Mutations in a minibinder designed against Pasteurella multocida PM0505

The target is the UPF0275 protein PM0505 from Pasteurella multocida.

Target sequence: MKVLFSYGTYNNRPYKACGVYESDNRENDGVITDYLSTIPDSYADNGFKVLAAVKDPTITREWIDSQAFEALIEHDQIKVGFYLLDDMEEEDIPDDVDERDTDPRFIPRKEFAYLLEKWLDFYHRPITDMNYQEIIDTKDAY

Starting binder sequence: GLIYFLKLPDGKLVPIDELKEEHIKEVADYLKNDKGVSEKKVKKAVSFLNFMKENVGVFPEKSLNRIGKVFGFKVEKILQ

The predicted pose of the binder on its target:
Amino acid sequence: MKVLFSYGTYNNRPYKACGVYESDNRENDGVITDYLSTIPDSYADNGFKVLAAVKDPTITREWIDSQAFEALIEHDQIKVGFYLLDDMEEEDIPDDVDERDTDPRFIPRKEFAYLLEKWLDFYHRPITDMNYQEIIDTKDAY
Amino acid sequence: GLIYFLKLPDGKLVPIDELKEEHIKEVADYLKNDKGVSEKKVKKAVSFLNFMKENVGVFPEKSLNRIGKVFGFKVEKILQ
Repeated sequence: MKVLFSYGTYNNRPYKACGVYESDNRENDGVITDYLSTIPDSYADNGFKVLAAVKDPTITREWIDSQAFEALIEHDQIKVGFYLLDDMEEEDIPDDVDERDTDPRFIPRKEFAYLLEKWLDFYHRPITDMNYQEIIDTKDAY
Repeated sequence: GLIYFLKLPDGKLVPIDELKEEHIKEVADYLKNDKGVSEKKVKKAVSFLNFMKENVGVFPEKSLNRIGKVFGFKVEKILQ
């Protein structure tokens, strides 16, 4: 998939954004990039604990959840869901939930490690040009 | 510019970057007590709302609408 790193402004505050630039059918709805957006501020080491776990070949299965996302290292892939319904009772499920909003997304573990590493580097970089953009092709992980 | 608001259970609109603990607790109690959402899901919703206080601009509008649908709260966009 191709991901765009960029800057934006909300209420006169700059923010750092990642979004789908070009992808196959599954990544076009942005679940993986939304998960990435939560990682730098979710963990004590600003996402580097997640990166270390993803890169560790001795970890074959581990949950790497964020605020609203359930994410799982599963051998050679990462499974990401914005809001997985696996533990919900039927009465807890909102009536207007579309399955496409909750269906899990999968990305090869090596591609995810590459993407996450690039995102954390971009995220922690000082802003010197609000118009700067960076396109990451996850296929460059190979 | 555009401002995103959280609609509280009583219908009151609060700017997401001005959310306080009492607002988040009100939503959490509503989800748990009135909607029957599991404590695990309520914890995720609370964690997300605390994240949004500092990071509301990070998500595209489509993503915010998806998130609101899934958790059962409404995010409104208002031009100011």

All structures and binding changes described here are computational predictions, not laboratory measurements.

1. The first mutant is I3M/G36K/V37Y. Binder Ile3 grazes target Tyr10 and Asn11, while in a binder loop Gly36 grazes target Asp92 and Val37 has no stable partner. Predicted binding is essentially unchanged, and the starting sequence remains the working design. Met3 rests against target Tyr10 and Tyr37 just reaches target Asp96, apparently adding little.

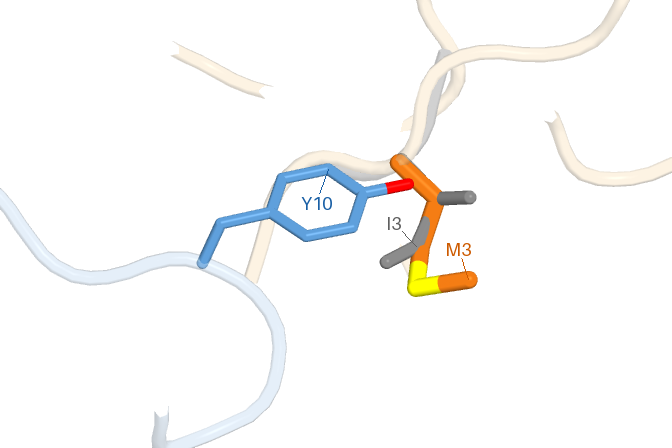
I3M beside target Tyr10, with the old side chain gray, the new one orange and the target blue. The close-ups each come from a single predicted structure, whose polar contacts are dashed; the description keeps to bonds found in a majority of the models.

2. V56P replaces a loop valine lying against target Tyr10. Predicted binding is improved, and this mutant becomes the working design. Pro56 keeps the same partner, so the gain may come from proline stiffening the loop.

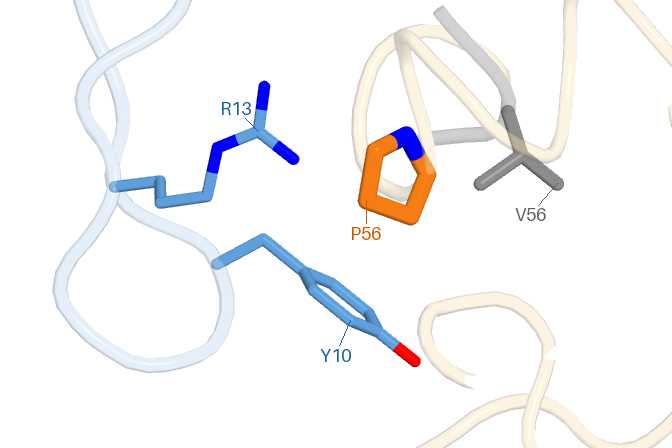
V56P with target Tyr10 and Arg13.

3. F5Y/V37A/V70I alters two noncontacting residues and binder Val70, which meets target Phe82 and Asp101 from helix 3. With predicted binding unchanged, the mutations are not kept. Ile70 touches the same residues, suggesting that its extra methyl group fits without adding much.

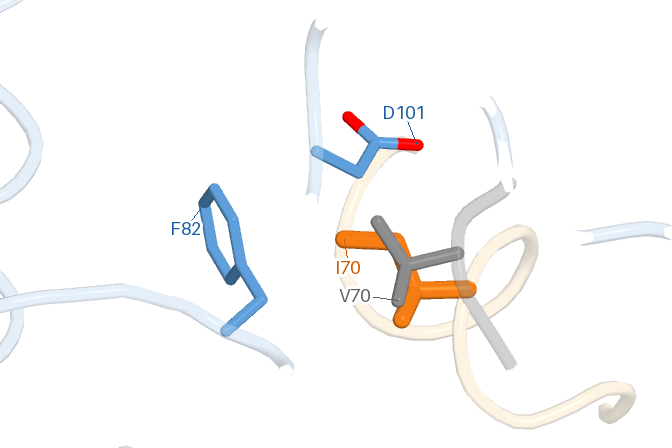
V70I with target Phe82 and Asp101.

4. Y4L/K41M/P56Y changes binder Tyr4 and Pro56, both against target Tyr10, and binder Lys41, against target Tyr83 and Pro94. Predicted binding is greatly reduced. No reliable bound arrangement emerges, so contacts cannot show which mutation is responsible.

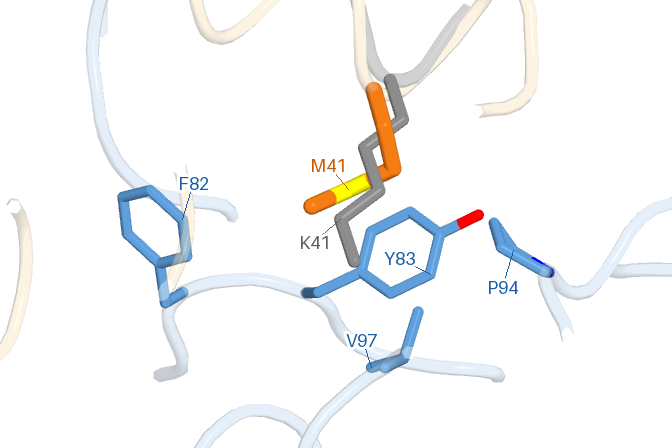
K41M with target Phe82, Tyr83, Pro94 and Val97.

5. In I3M/S63T/V70I, the original Ile3 touches target Tyr10, Ser63 hydrogen-bonds to target Asp34, and Val70 meets target Phe82 and Asp101. Predicted binding is unchanged, and the working design stands. Thr63 keeps the hydrogen bond and adds packing against Asp34, while Ile70 sits more loosely; small gains and losses may cancel.

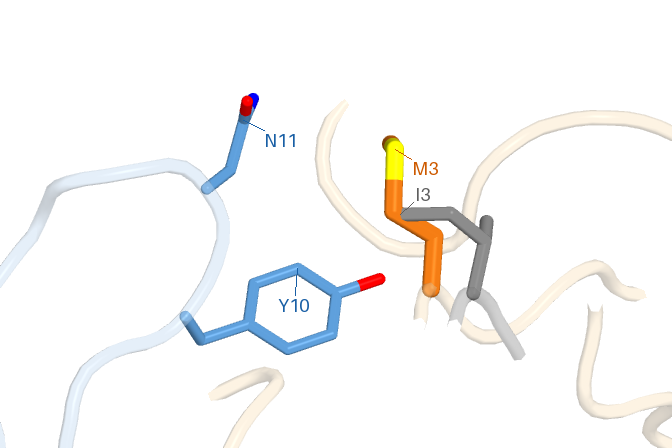
I3M with target Tyr10 and Asn11.

6. K35L/S47D/S63T replaces binder Lys35, which is off the interface, Ser47, which skims target Gln67, and Ser63, the partner of target Asp34. The mutant shows reduced predicted binding. Asp47 and Thr63 retain those partners, but binder Lys41 and Arg66 lose their packing on target Tyr83 and Phe82, respectively, suggesting an indirect shift in fit.

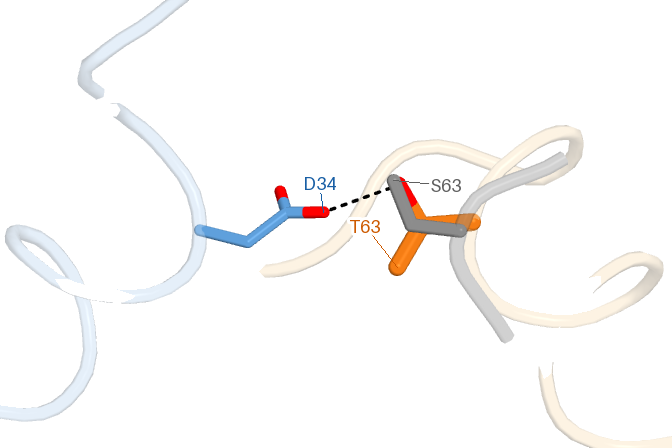
S63T with target Asp34.

7. F51S/G57I/R66K changes three contacting residues. Binder Phe51 lies against target Thr38, Asp41 and Gln67; the Gly57 backbone hydrogen-bonds to target Tyr15; and Arg66 pairs with target Glu27 and touches target Phe82. Predicted binding is sharply reduced. Ser51 hydrogen-bonds to target Gln67, Ile57 meets target Ser37 and Thr38, and Lys66 only brushes target Arg100. Lost aromatic packing is a plausible cause, though it is not isolated here.

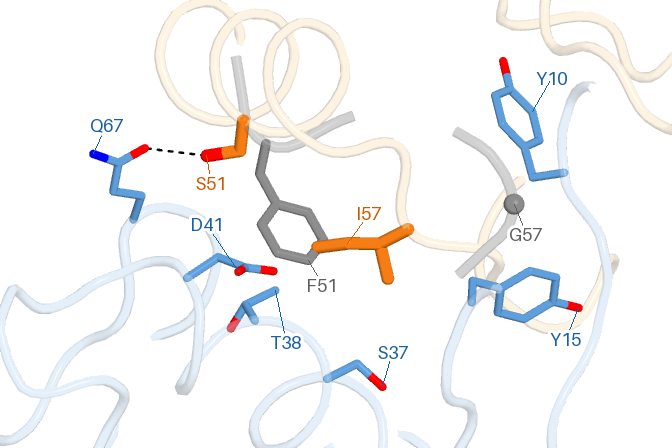
F51S/G57I with target Tyr15, Ser37, Thr38, Asp41 and Gln67.

8. Y4I/S47D/V70I alters binder Tyr4 on target Tyr10, Ser47 near target Gln67, and Val70 on target Phe82 and Asp101. Predicted binding stays level, and nothing is carried forward. Ile4 preserves both the packing and a backbone hydrogen bond to Tyr10, so this strand position appears not to need a ring.

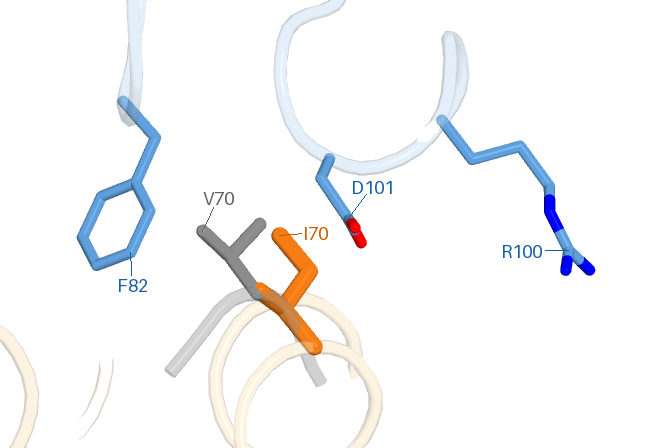
V70I with target Phe82, Arg100 and Asp101.

9. K35L/P56V/S63T restores valine in place of Pro56 on target Tyr10 and changes the noncontacting Lys35 and Ser63, which bonds to target Asp34. Predicted binding is slightly reduced. Val56 and Thr63 keep their partners. The decline fits a preference for proline in the loop, although K35L may contribute.

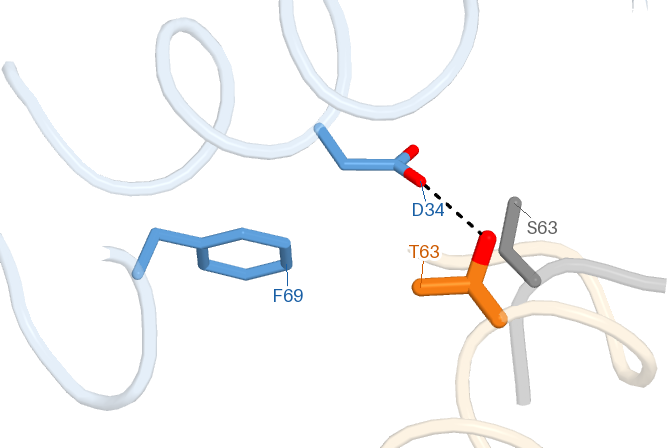
S63T with target Asp34 and Phe69.

10. S47D/V58P/S63T replaces the serines facing target Gln67 and Asp34, along with binder Val58, a loop residue lightly touching target Tyr15 and Ser37. Predicted binding is greatly reduced, and the binder cannot be placed reliably. Because mutants 5 and 8 each tolerate one of the serine mutations, loop distortion by Pro58 is the likeliest explanation.

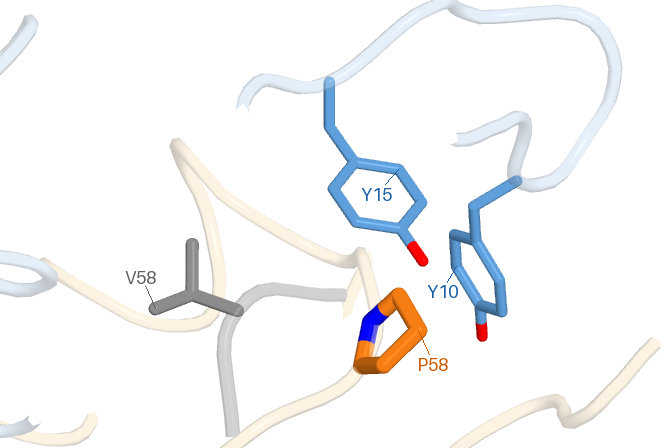
V58P with target Tyr10 and Tyr15.

11. F51Q exchanges the helix 2 ring lying against target Thr38, Asp41 and Gln67 for an amide. This alone greatly reduces predicted binding and leaves no dependable model of the complex. Flexible, polar glutamine probably cannot replace the broad nonpolar face of phenylalanine.

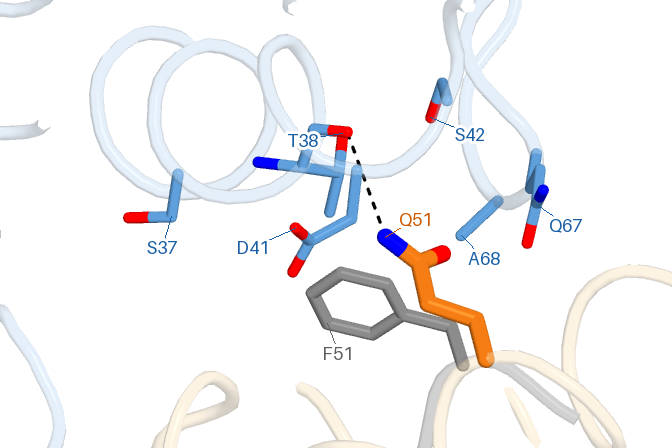
F51Q with target Thr38, Asp41, Gln67 and neighboring residues.

12. F48A/F59N/R66Q replaces binder Phe48, on target Ala68; Phe59, on target Asp34, Thr38 and Phe69; and Arg66, on target Glu27 and Phe82. Predicted binding is severely reduced, with the binder's position uncertain. Removing two rings and a salt bridge presumably costs too much interface, but their shares cannot be separated.

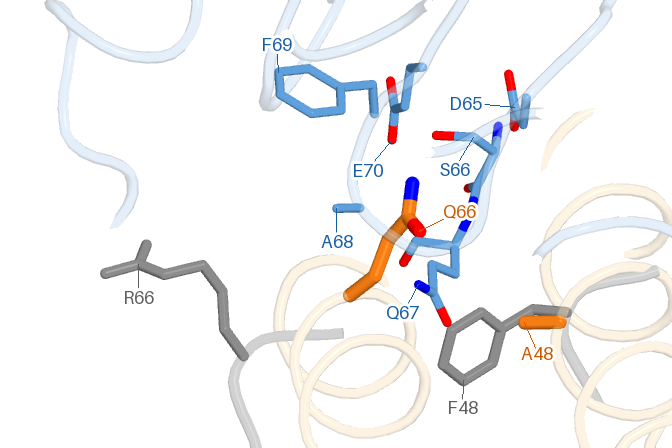
F48A/R66Q with target residues Asp65 through Glu70.

13. H23Q/K40L/K62E changes one residue in each binder helix, none with a lasting target contact. Predicted binding is improved, and all three mutations join the working design. Leu40 nestles against target Tyr83 and Pro94, and Glu62 forms a salt bridge with target Arg26 despite the nearby negative charge of target Glu27. Either the nonpolar packing or the charge pair could explain the gain.

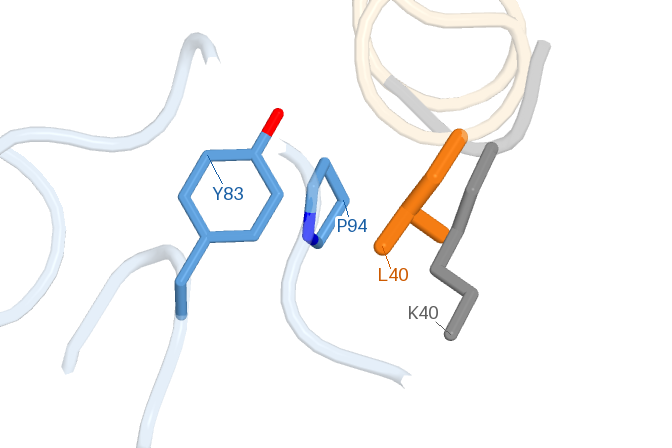
K40L with target Tyr83 and Pro94.

14. L31V/S63T/V70I shortens the noncontacting binder Leu31 and alters Ser63, at target Asp34, and Val70, at target Phe82. Predicted binding is reduced. Thr63 and Ile70 retain those partners, but binder Ser38 loses its hydrogen bonds to target Asp96. Since mutant 5 tolerates the other two mutations, Val31 may be loosening the binder's own packing.

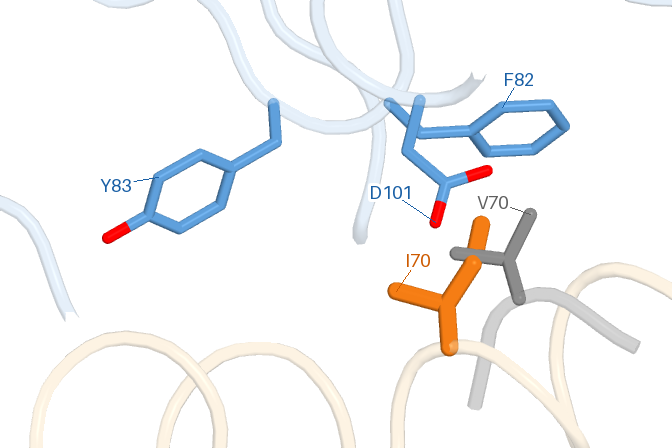
V70I with target Phe82, Tyr83 and Asp101.

15. S47D/S63T/K77F changes binder Ser47, skimming target Gln67 and Ala68; Ser63, bonded to target Asp34; and Lys77, off the interface in strand 3. The result is greatly reduced predicted binding. Asp47 meets target Ala68, Phe77 finds no partner, and binder Leu40 leaves target Tyr83. These contacts do not readily explain so large a loss.

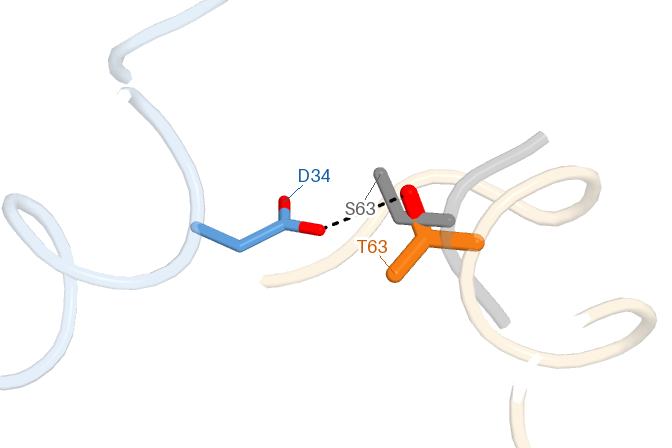
S63T beside target Asp34.

16. S47D/S63T/K69E combines the same serine mutations with a charge reversal at binder Lys69, which has no regular partner. Predicted binding is improved, making this the working design. Glu69 forms a salt bridge with target Arg100, Thr63 both bonds to and packs against target Asp34, and Asp47 stays peripheral. As the serine mutations bring no gain in other combinations, the new charge pair is the likely contributor. The comparison also casts suspicion on K77F in mutant 15.

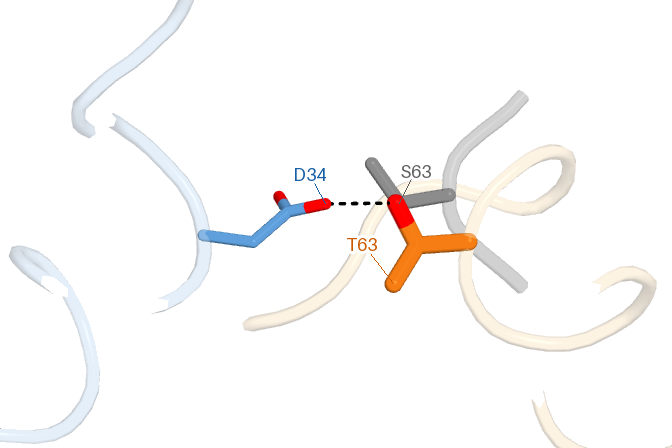
S63T and target Asp34.

17. K44M replaces a helix 2 lysine that forms a salt bridge with target Glu70 and hydrogen-bonds to the backbone of target Ala68. Predicted binding is sharply reduced, and no trustworthy complex results. Methionine has a similar shape but no charged amino group, which suggests that these polar interactions matter.

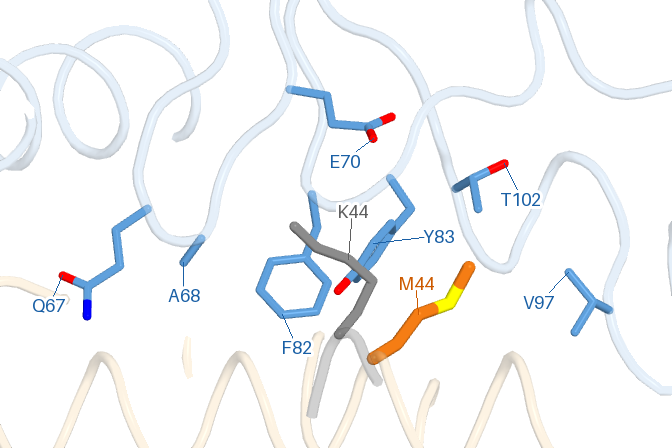
K44M with target Ala68, Glu70, Phe82 and Tyr83.

18. S38I/L40I/E54Y alters binder Ser38, which hydrogen-bonds to target Asp96 and touches target Pro94; Leu40, on target Tyr83, Met88 and Pro94; and Glu54, grazing target Gln67. Predicted binding is reduced. Ile38 meets target Pro94 and Val97 but makes no bonds to Asp96, Ile40 gives up Pro94, and Tyr54 has no partner. The missing hydrogen bonds may account for part of the loss.

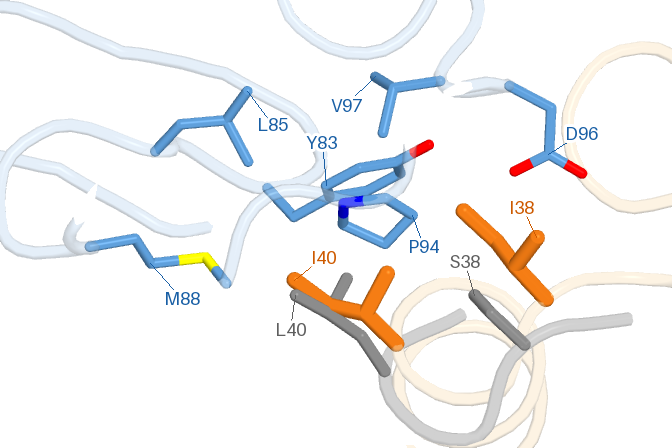
S38I/L40I with target Tyr83, Met88, Pro94, Asp96 and Val97.

19. K41H/P60Y/V70L changes binder Lys41, which contacts target Tyr83 and Asp96 and pairs with target Asp101; Pro60, near target Asp34; and Val70, on target Phe82 and Asp101. Predicted binding is greatly reduced. His41 hydrogen-bonds to target Tyr83 and Asp96, Tyr60 reaches target Gly19, Val20 and Gly30, and Leu70 adds target Tyr83. The lost salt bridge or a loop reshaped without its proline may outweigh these additions.

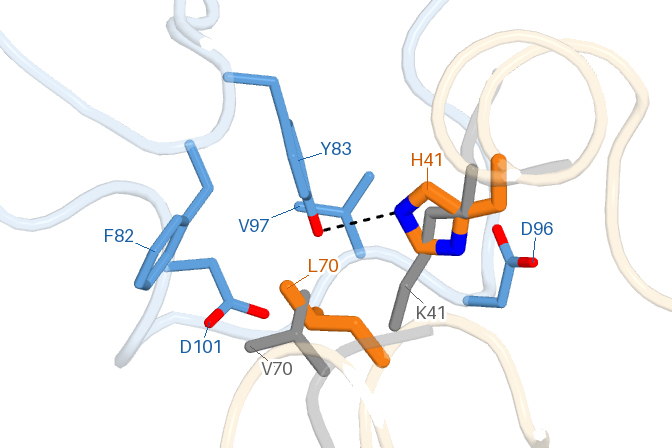
K41H/V70L with target Phe82, Tyr83, Asp96 and Asp101.

The best design is mutant 16, which carries H23Q/K40L/S47D/V56P/K62E/S63T/K69E. Its interface is modelled with confidence, and its predicted binding is greatly improved over the start.

Final binder sequence: GLIYFLKLPDGKLVPIDELKEEQIKEVADYLKNDKGVSELKVKKAVDFLNFMKENPGVFPEETLNRIGEVFGFKVEKILQ

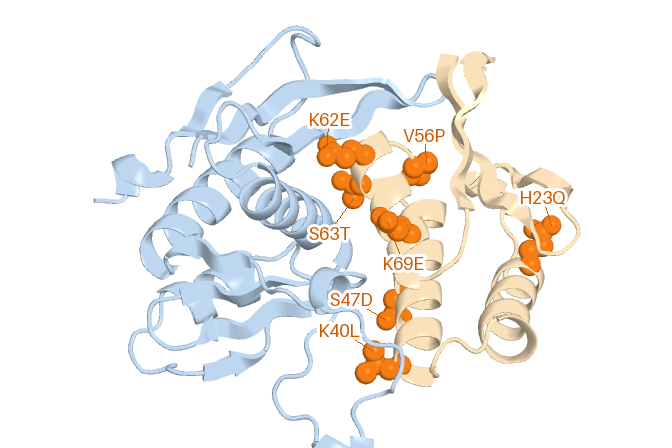
The final complex, with the target pale blue, the binder pale orange and side chains that differ from the start as orange spheres.

The predictions favor a nonpolar center, with binder Phe51 against target Thr38, Gln67 and Ala68, binder Phe48 and Phe59 against target Phe69, and binder Ile67, Val70 and Phe71 around target Phe82. Of these, only Phe51 is tested alone. To either side, they favor binder Pro56 and a strand backbone hydrogen bond at target Tyr10, and binder Leu40 on target Tyr83, Met88 and Pro94.

Around this center, the favored side chains match the target's charged groups. Binder Lys44 pairs with target Glu70, binder Lys41 and Arg66 with target Asp101, and binder Glu69 with target Arg100; the evidence is most direct for Lys44. Small hydroxyl residues at binder positions 38 and 63 suit target Asp96 and Asp34, respectively.

The predictions argue against making binder position 51 polar or removing the charge at 44. Less certainly, since these mutations come in groups, they disfavor replacing binder Lys41, placing proline at 58, shortening Leu31, or making Lys35 or Lys77 hydrophobic. Extra bulk at binder positions 3 and 70 brings no evident benefit, and added contacts alone do not ensure better predicted binding.